Researcher: The site on phosphoribosyl-dephospho-CoA transferase from Gammaproteobacteria mixes hydrocarbon side chains with exposed backbone and a charged arginine. A binder has to cover the greasy parts without stranding polar groups away from water. Ours is a nanobody, numbered sequentially along the chain, as is the target.

Target: MTQPPVQVALQLSQQPWPWSWGITGSTGYALATGIPVIHADSDLDLLIRAPQPLSPDAFAAWQAQLSRALCRADTQVDTPEGGFALAEWLRDGKTLLKTRRGPRLVTDPWHREA

Starting nanobody: QVQLVESGGGLVQAGGSLRLSCTASGRTSSIAAMAWFRQAPGKEREFLATVNWDDGSTYYMDSVKGRFTISRDKGKNTVYLQMDSLKPEDTAVYYCTAFVSEGYIQPYWGQGTQVTVSS

Modeller: Every structure and outcome here is computed, and none rests on a binding measurement. Each trial mutates the incumbent, the best design so far, and is judged against it.

Researcher: Is the F99D+Y104L variant a weaker or stronger partner for the target?

Modeller: Much weaker, the prediction says. In the starting design's CDR3 loop, Phe99 rests against target Leu31, while Tyr104 covers target Trp21, Gly22, Leu47 and Arg49 and hydrogen-bonds to that arginine. The variant has no reliable bound arrangement. Aspartate brings charge to a greasy contact and leucine lacks the hydroxyl, so either could be responsible.

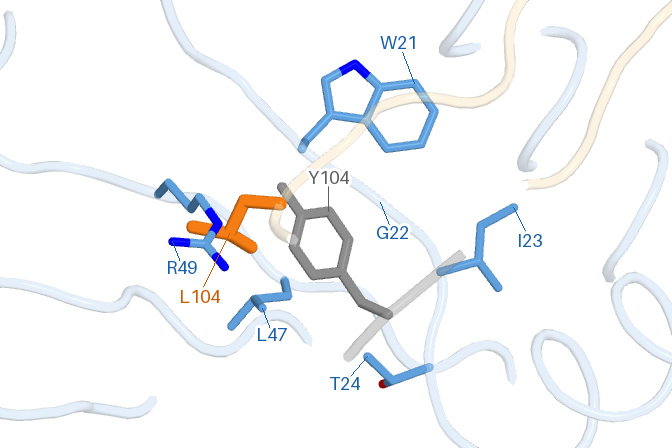
Y104L, overlaid on the earlier pose near target Trp21, Gly22, Leu47 and Arg49, with the old side chain gray, the new one orange and target residues blue. The close-ups each come from a single predicted structure, whose polar contacts are dashed; the description keeps to bonds found in a majority of the models.

Researcher: How does binding shift, if at all, with F99L?

Modeller: Predicted binding shifts sharply downward, and the complex becomes uncertain. Leucine is still hydrophobic, so greasiness alone seems insufficient beside target Leu31. The reach or flat face of the phenyl ring may matter.

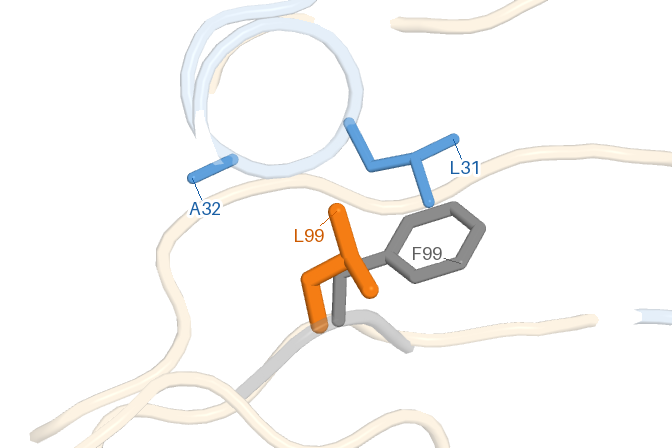
F99L, overlaid on the earlier pose beside target Leu31 and Ala32.

Researcher: Is F99Y+E102Q something I'd regret ordering?

Modeller: Probably, since modelled binding gets far worse. Tyrosine adds a hydroxyl to the ring that meets target Leu31. Glutamine removes the charge from CDR3's Glu102, which only grazes target Arg49. No dependable pose emerges, and this pair cannot tell us which change hurts.

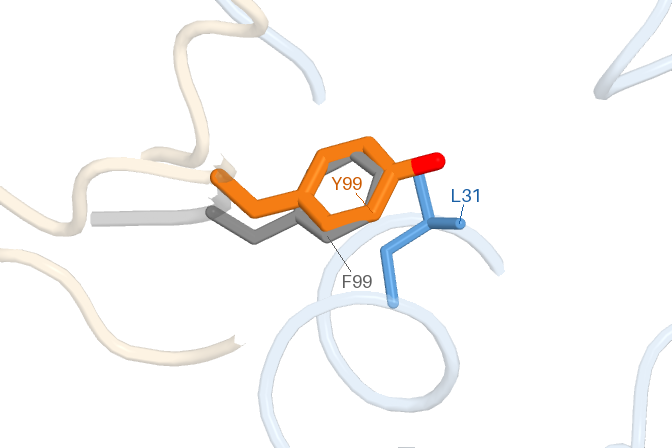
F99Y beside target Leu31.

Researcher: Does T50L strengthen the binder's hold?

Modeller: No, the predicted hold is far weaker. Thr50, in CDR2, lies against target Gly34. Glycine has no side chain, so this is a close approach to backbone, and the longer leucine may not fit. The variant cannot be placed with confidence.

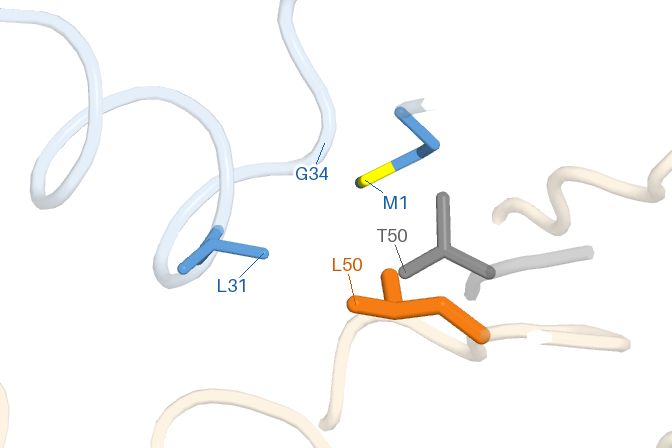
T50L near target Met1, Leu31 and Gly34.

Researcher: Does F99Y alone show enhanced affinity over the incumbent?

Modeller: No, computed affinity is greatly diminished, with no trustworthy pose. The added hydroxyl is therefore enough to do damage without E102Q. It may crowd the space near target Leu31, or be buried without a hydrogen-bond partner.

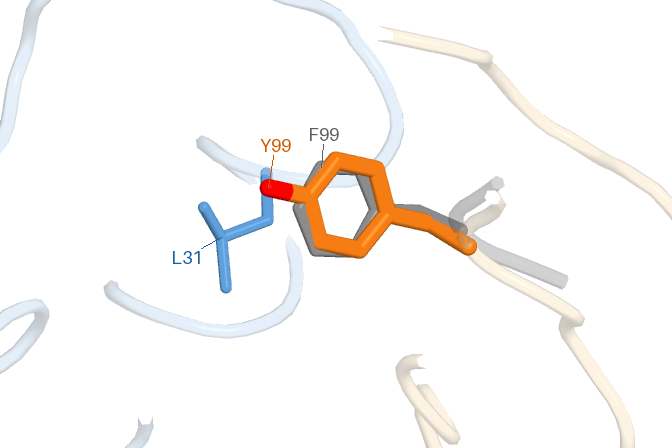
F99Y, as a single mutation, next to target Leu31.

Researcher: Would the binder bind better or worse after A33P?

Modeller: Far worse, as modelled. Ala33, in CDR1, only brushes target Leu31 and Ala32, and so little contact hardly explains why the docking becomes uncertain. Proline removes a backbone NH and restricts the chain, so it could distort the loop.

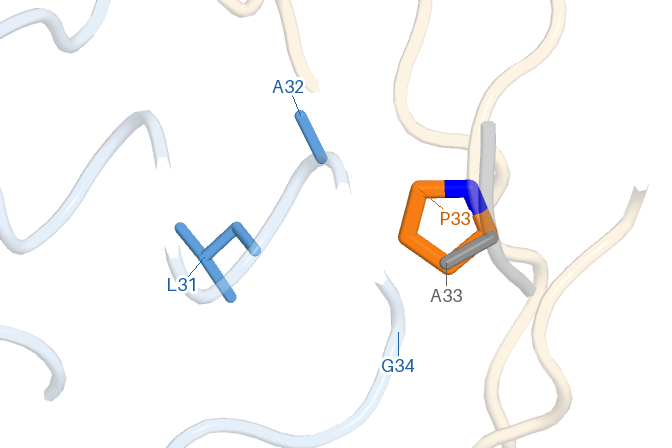
A33P near target Leu31, Ala32 and Gly34.

Researcher: Is A33R+E102D a weaker or stronger partner?

Modeller: Stronger, by prediction, and it becomes the incumbent. Where alanine hardly reached, Arg33 hydrogen-bonds to the backbone of target Leu31. Asp102 turns glutamate's glancing contact with target Arg49 into a salt bridge and a backbone hydrogen bond. Both are plausible gains, though their shares are unknown.

The surrounding interface also adjusts. Binder Arg45, Phe47 and Met61 gain contacts with target Gln14, Met1 and Thr2, respectively. Binder Phe47 loses its backbone hydrogen bond to target Thr2, and binder Thr50 and Tyr59 come away from target Gly34 and Pro36.

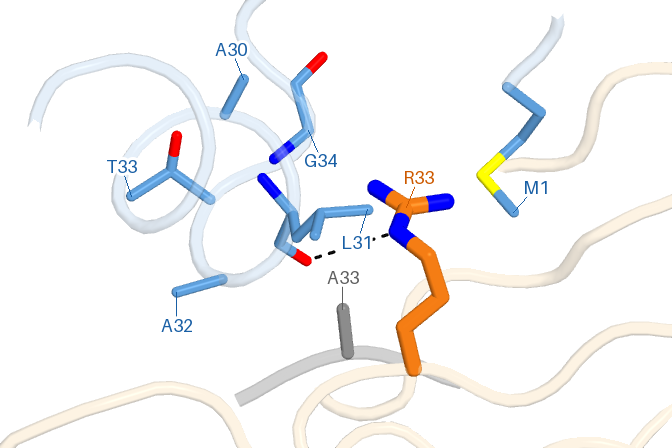
A33R beside the target stretch from Ala30 to Gly34, with Met1 also drawn.

Researcher: Which way does A32S move binding, if it moves at all?

Modeller: Downward, in the prediction. Binder Ala32, in CDR1, skims target Leu31 and Ala32, and serine does the same, so the contacts don't explain the loss. A hydroxyl may simply be unwelcome beside those nonpolar groups.

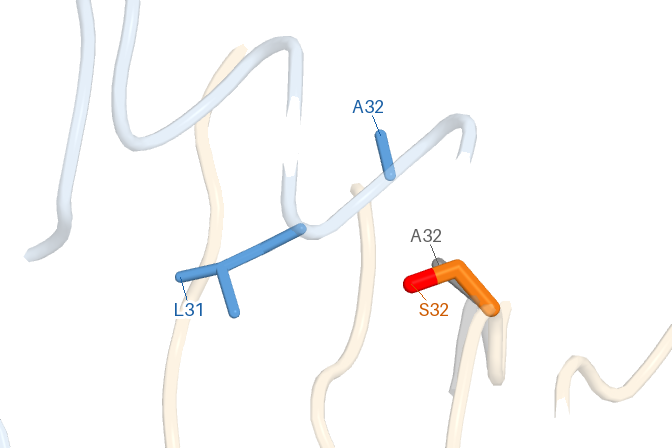
Binder mutation A32S opposite target Leu31 and Ala32.

Researcher: Would I regret ordering N52W?

Modeller: Probably; expected binding is much worse. In this incumbent, CDR2's Asn52 sits at the fringe of target Ala32, Thr33 and Gly34. Tryptophan yields no convincing complex, perhaps because its rigid double ring is too large for the gap.

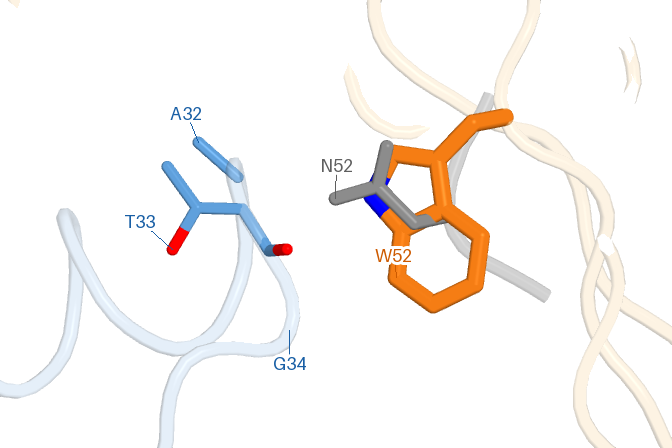
N52W near target Ala32, Thr33 and Gly34.

Researcher: Does A35I+I105E tighten the grip on the target?

Modeller: No, the modelled grip loosens greatly, and the pose is in doubt. Binder Ala35 has only faint contact with target Met1. CDR3's Ile105 makes a backbone-to-backbone hydrogen bond with target Ile23 and nestles against target Gly28, Leu31 and Ala32. Burying a glutamate there looks costly, but added bulk at position 35 could also contribute.

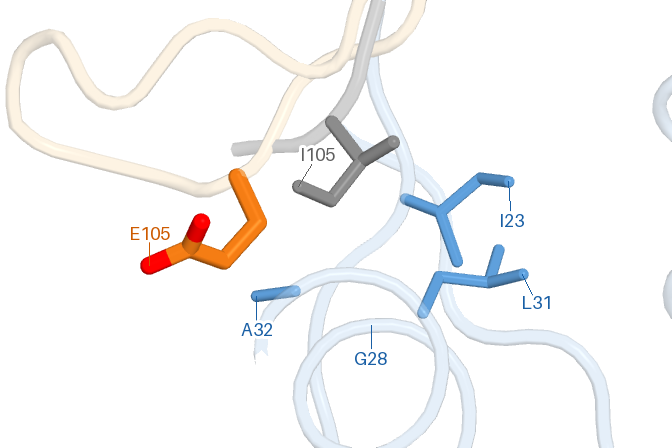
I105E among target Ile23, Gly28, Leu31 and Ala32.

Researcher: Is affinity enhanced with Y104P+P107L?

Modeller: Yes, predicted affinity is enhanced, and both CDR3 mutations join the incumbent. Pro104 keeps tyrosine's contacts with target Gly22, Leu47 and Arg49, while giving up target Trp21 and the hydrogen bond to Arg49. Binder Pro107 lay against target Ser13 and Trp21, whereas Leu107 reaches Leu10, Ser13 and Ile23. Binder Gln106 gains a hydrogen bond to target Ser20, and binder Phe99 loses a contact it had acquired with target Leu10.

Leucine may fill the hydrophobic patch better, and proline may steady the loop in its new position, but neither can be credited separately.

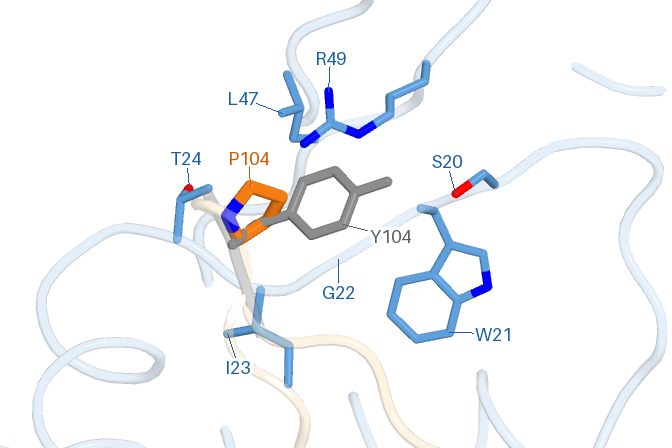
Y104P near target Trp21, Gly22, Leu47 and Arg49.

Researcher: Is binding better or worse after N52L?

Modeller: Better, as computed, so Leu52 is carried forward. In the design it replaces, Asn52 hydrogen-bonds to the backbone of target Thr33. Leucine trades that bond for close contact with target Thr33 and Gly34. Given the tryptophan result, the spot seems to suit a nonpolar group of roughly asparagine's size.

Binder Arg33, Phe37 and Phe99 also gain contacts with target Leu31, Met1 and Leu10, respectively. The salt bridge from binder Asp102 disappears, so the improvement evidently does not depend on it.

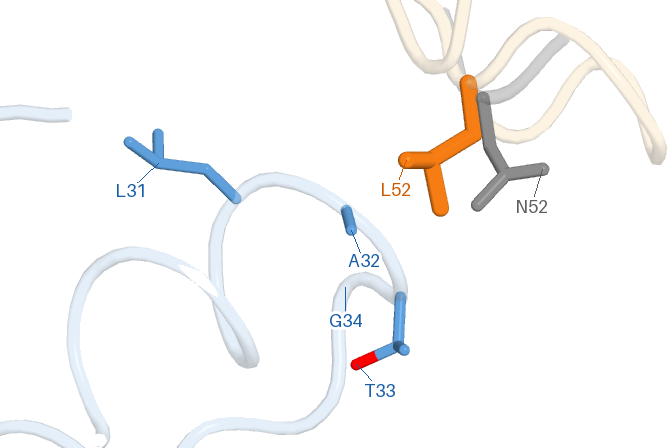
N52L alongside target Leu31, Ala32, Thr33 and Gly34.

Researcher: Does L107T make a weaker or stronger partner?

Modeller: A much weaker one, it is predicted, without a credible bound position. Binder Leu107 spans target Leu10, Ser13 and Ile23. Threonine is shorter and carries a hydroxyl, so it probably covers that largely nonpolar surface poorly. This single mutation supports a real role for leucine in the current loop.

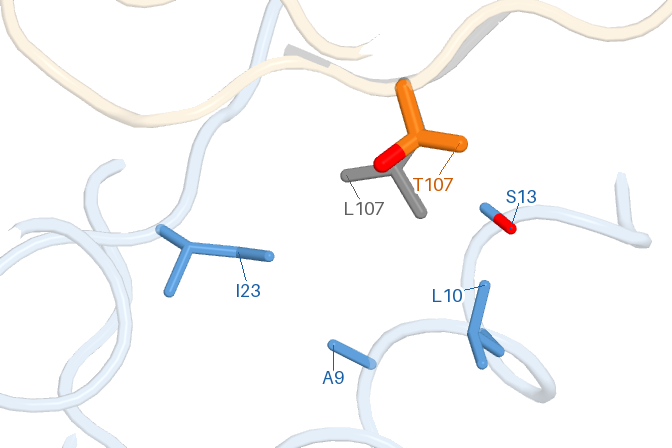
L107T, overlaid on the earlier pose near target Ala9, Leu10, Ser13 and Ile23.

Researcher: Can you tell me how binding shifts with R33A+P104Y?

Modeller: It shifts far downward in the prediction. Both mutations restore starting residues. Arg33 lay against target Leu31 and hydrogen-bonded to its backbone, while Ala33 makes no lasting contact. Tyr104 retains proline's partners and adds target Trp21, but without its original hydrogen bond to Arg49.

Binder Ile105 gains contact with target Leu31. However, binder Phe37 loses target Met1, Leu52 loses target Thr33, and Gln106 loses its bond to target Ser20. Removing the arginine is a plausible cause, though tyrosine may also suit the altered loop less well.

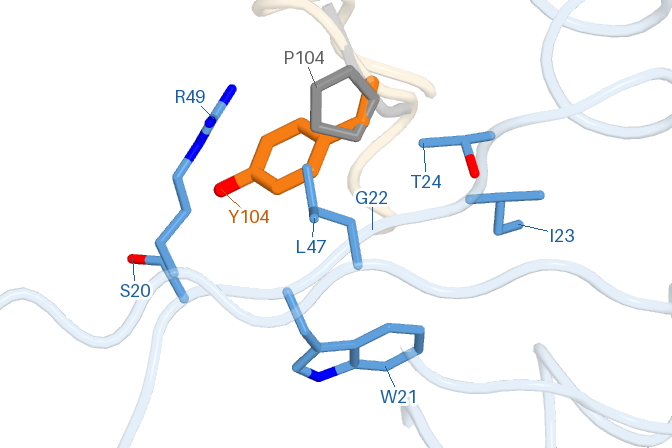
P104Y near target Ser20, Trp21, Gly22, Leu47 and Arg49.

Researcher: Would F99Q be an order I'd regret?

Modeller: Probably, as computed binding falls steeply and no clear pose remains. Binder Phe99 now touches target Met1, Leu10 and Leu31, all hydrophobic. Glutamine's amide would give up water there, probably with little to bond to in return.

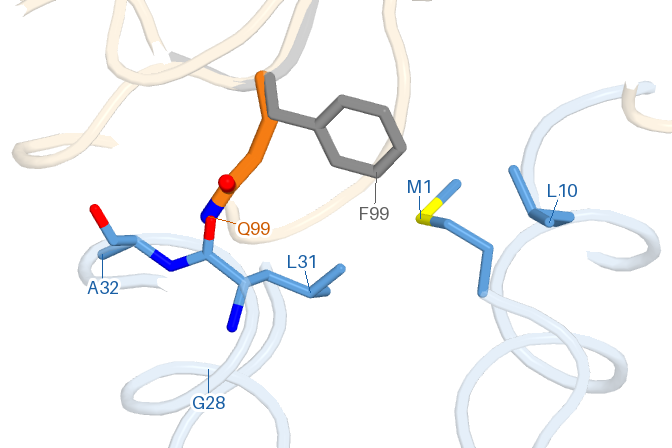
F99Q, overlaid on the earlier pose near target Met1, Leu10 and Leu31.

Researcher: Does F99I+L107T strengthen the hold?

Modeller: No, the expected hold is far weaker, and the placement is unreliable. Isoleucine replaces the ring among target Met1, Leu10 and Leu31, while threonine shortens the side chain facing target Leu10, Ser13 and Ile23. L107T is already damaging alone, so this says little about isoleucine itself.

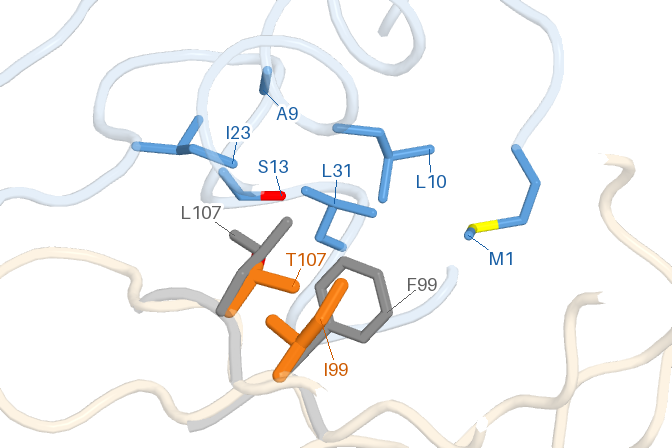
F99I+L107T, overlaid on the earlier pose near target Met1, Leu10, Ser13, Ile23 and Leu31.

Researcher: Which design is best overall?

Modeller: The one carrying A33R+N52L+E102D+Y104P+P107L. It is predicted to bind far better than the start, with a confidently modelled interface.

Final nanobody: QVQLVESGGGLVQAGGSLRLSCTASGRTSSIARMAWFRQAPGKEREFLATVLWDDGSTYYMDSVKGRFTISRDKGKNTVYLQMDSLKPEDTAVYYCTAFVSDGPIQLYWGQGTQVTVSS

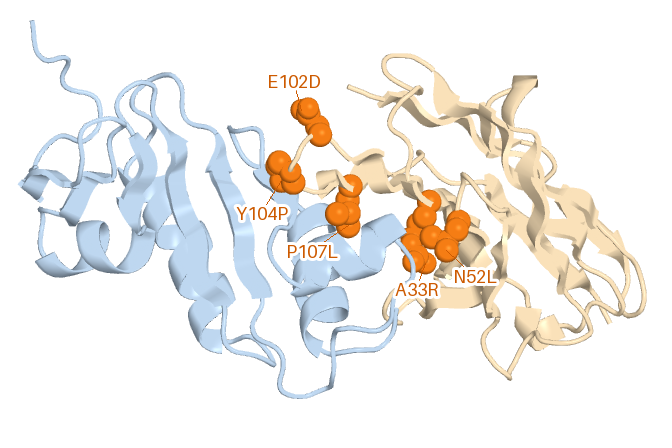
The whole final complex, with the target pale blue, the binder pale orange and side chains that differ from the start shown as orange spheres.

Researcher: What does this target want from a binder?

Modeller: The predictions favor well-fitted hydrophobic side chains over target Met1, Leu10, Ile23 and Leu31. That means phenylalanine at binder position 99, where leucine, tyrosine and glutamine each fare badly, and leucine at 107. Binder Ile105 adds nonpolar contact and pairs its backbone with target Ile23, while framework Phe37, Phe47 and Trp109 extend the cover.

Around that core, they favor leucine at binder 52, against target Thr33 and Gly34, and arginine at 33, reaching the backbone of target Leu31. Binder Asp102 and Pro104 face target Arg49, although they, like Arg33, are supported only by paired mutations.

The predictions argue against polar substitutions at binder 32, 99 and 107, and less directly against charge at 105. They also disfavor proline at 33, leucine at 50 and a ring as large as tryptophan at 52. Fit appears to matter as much as greasiness here, and a hydrogen bond can be worth trading for it.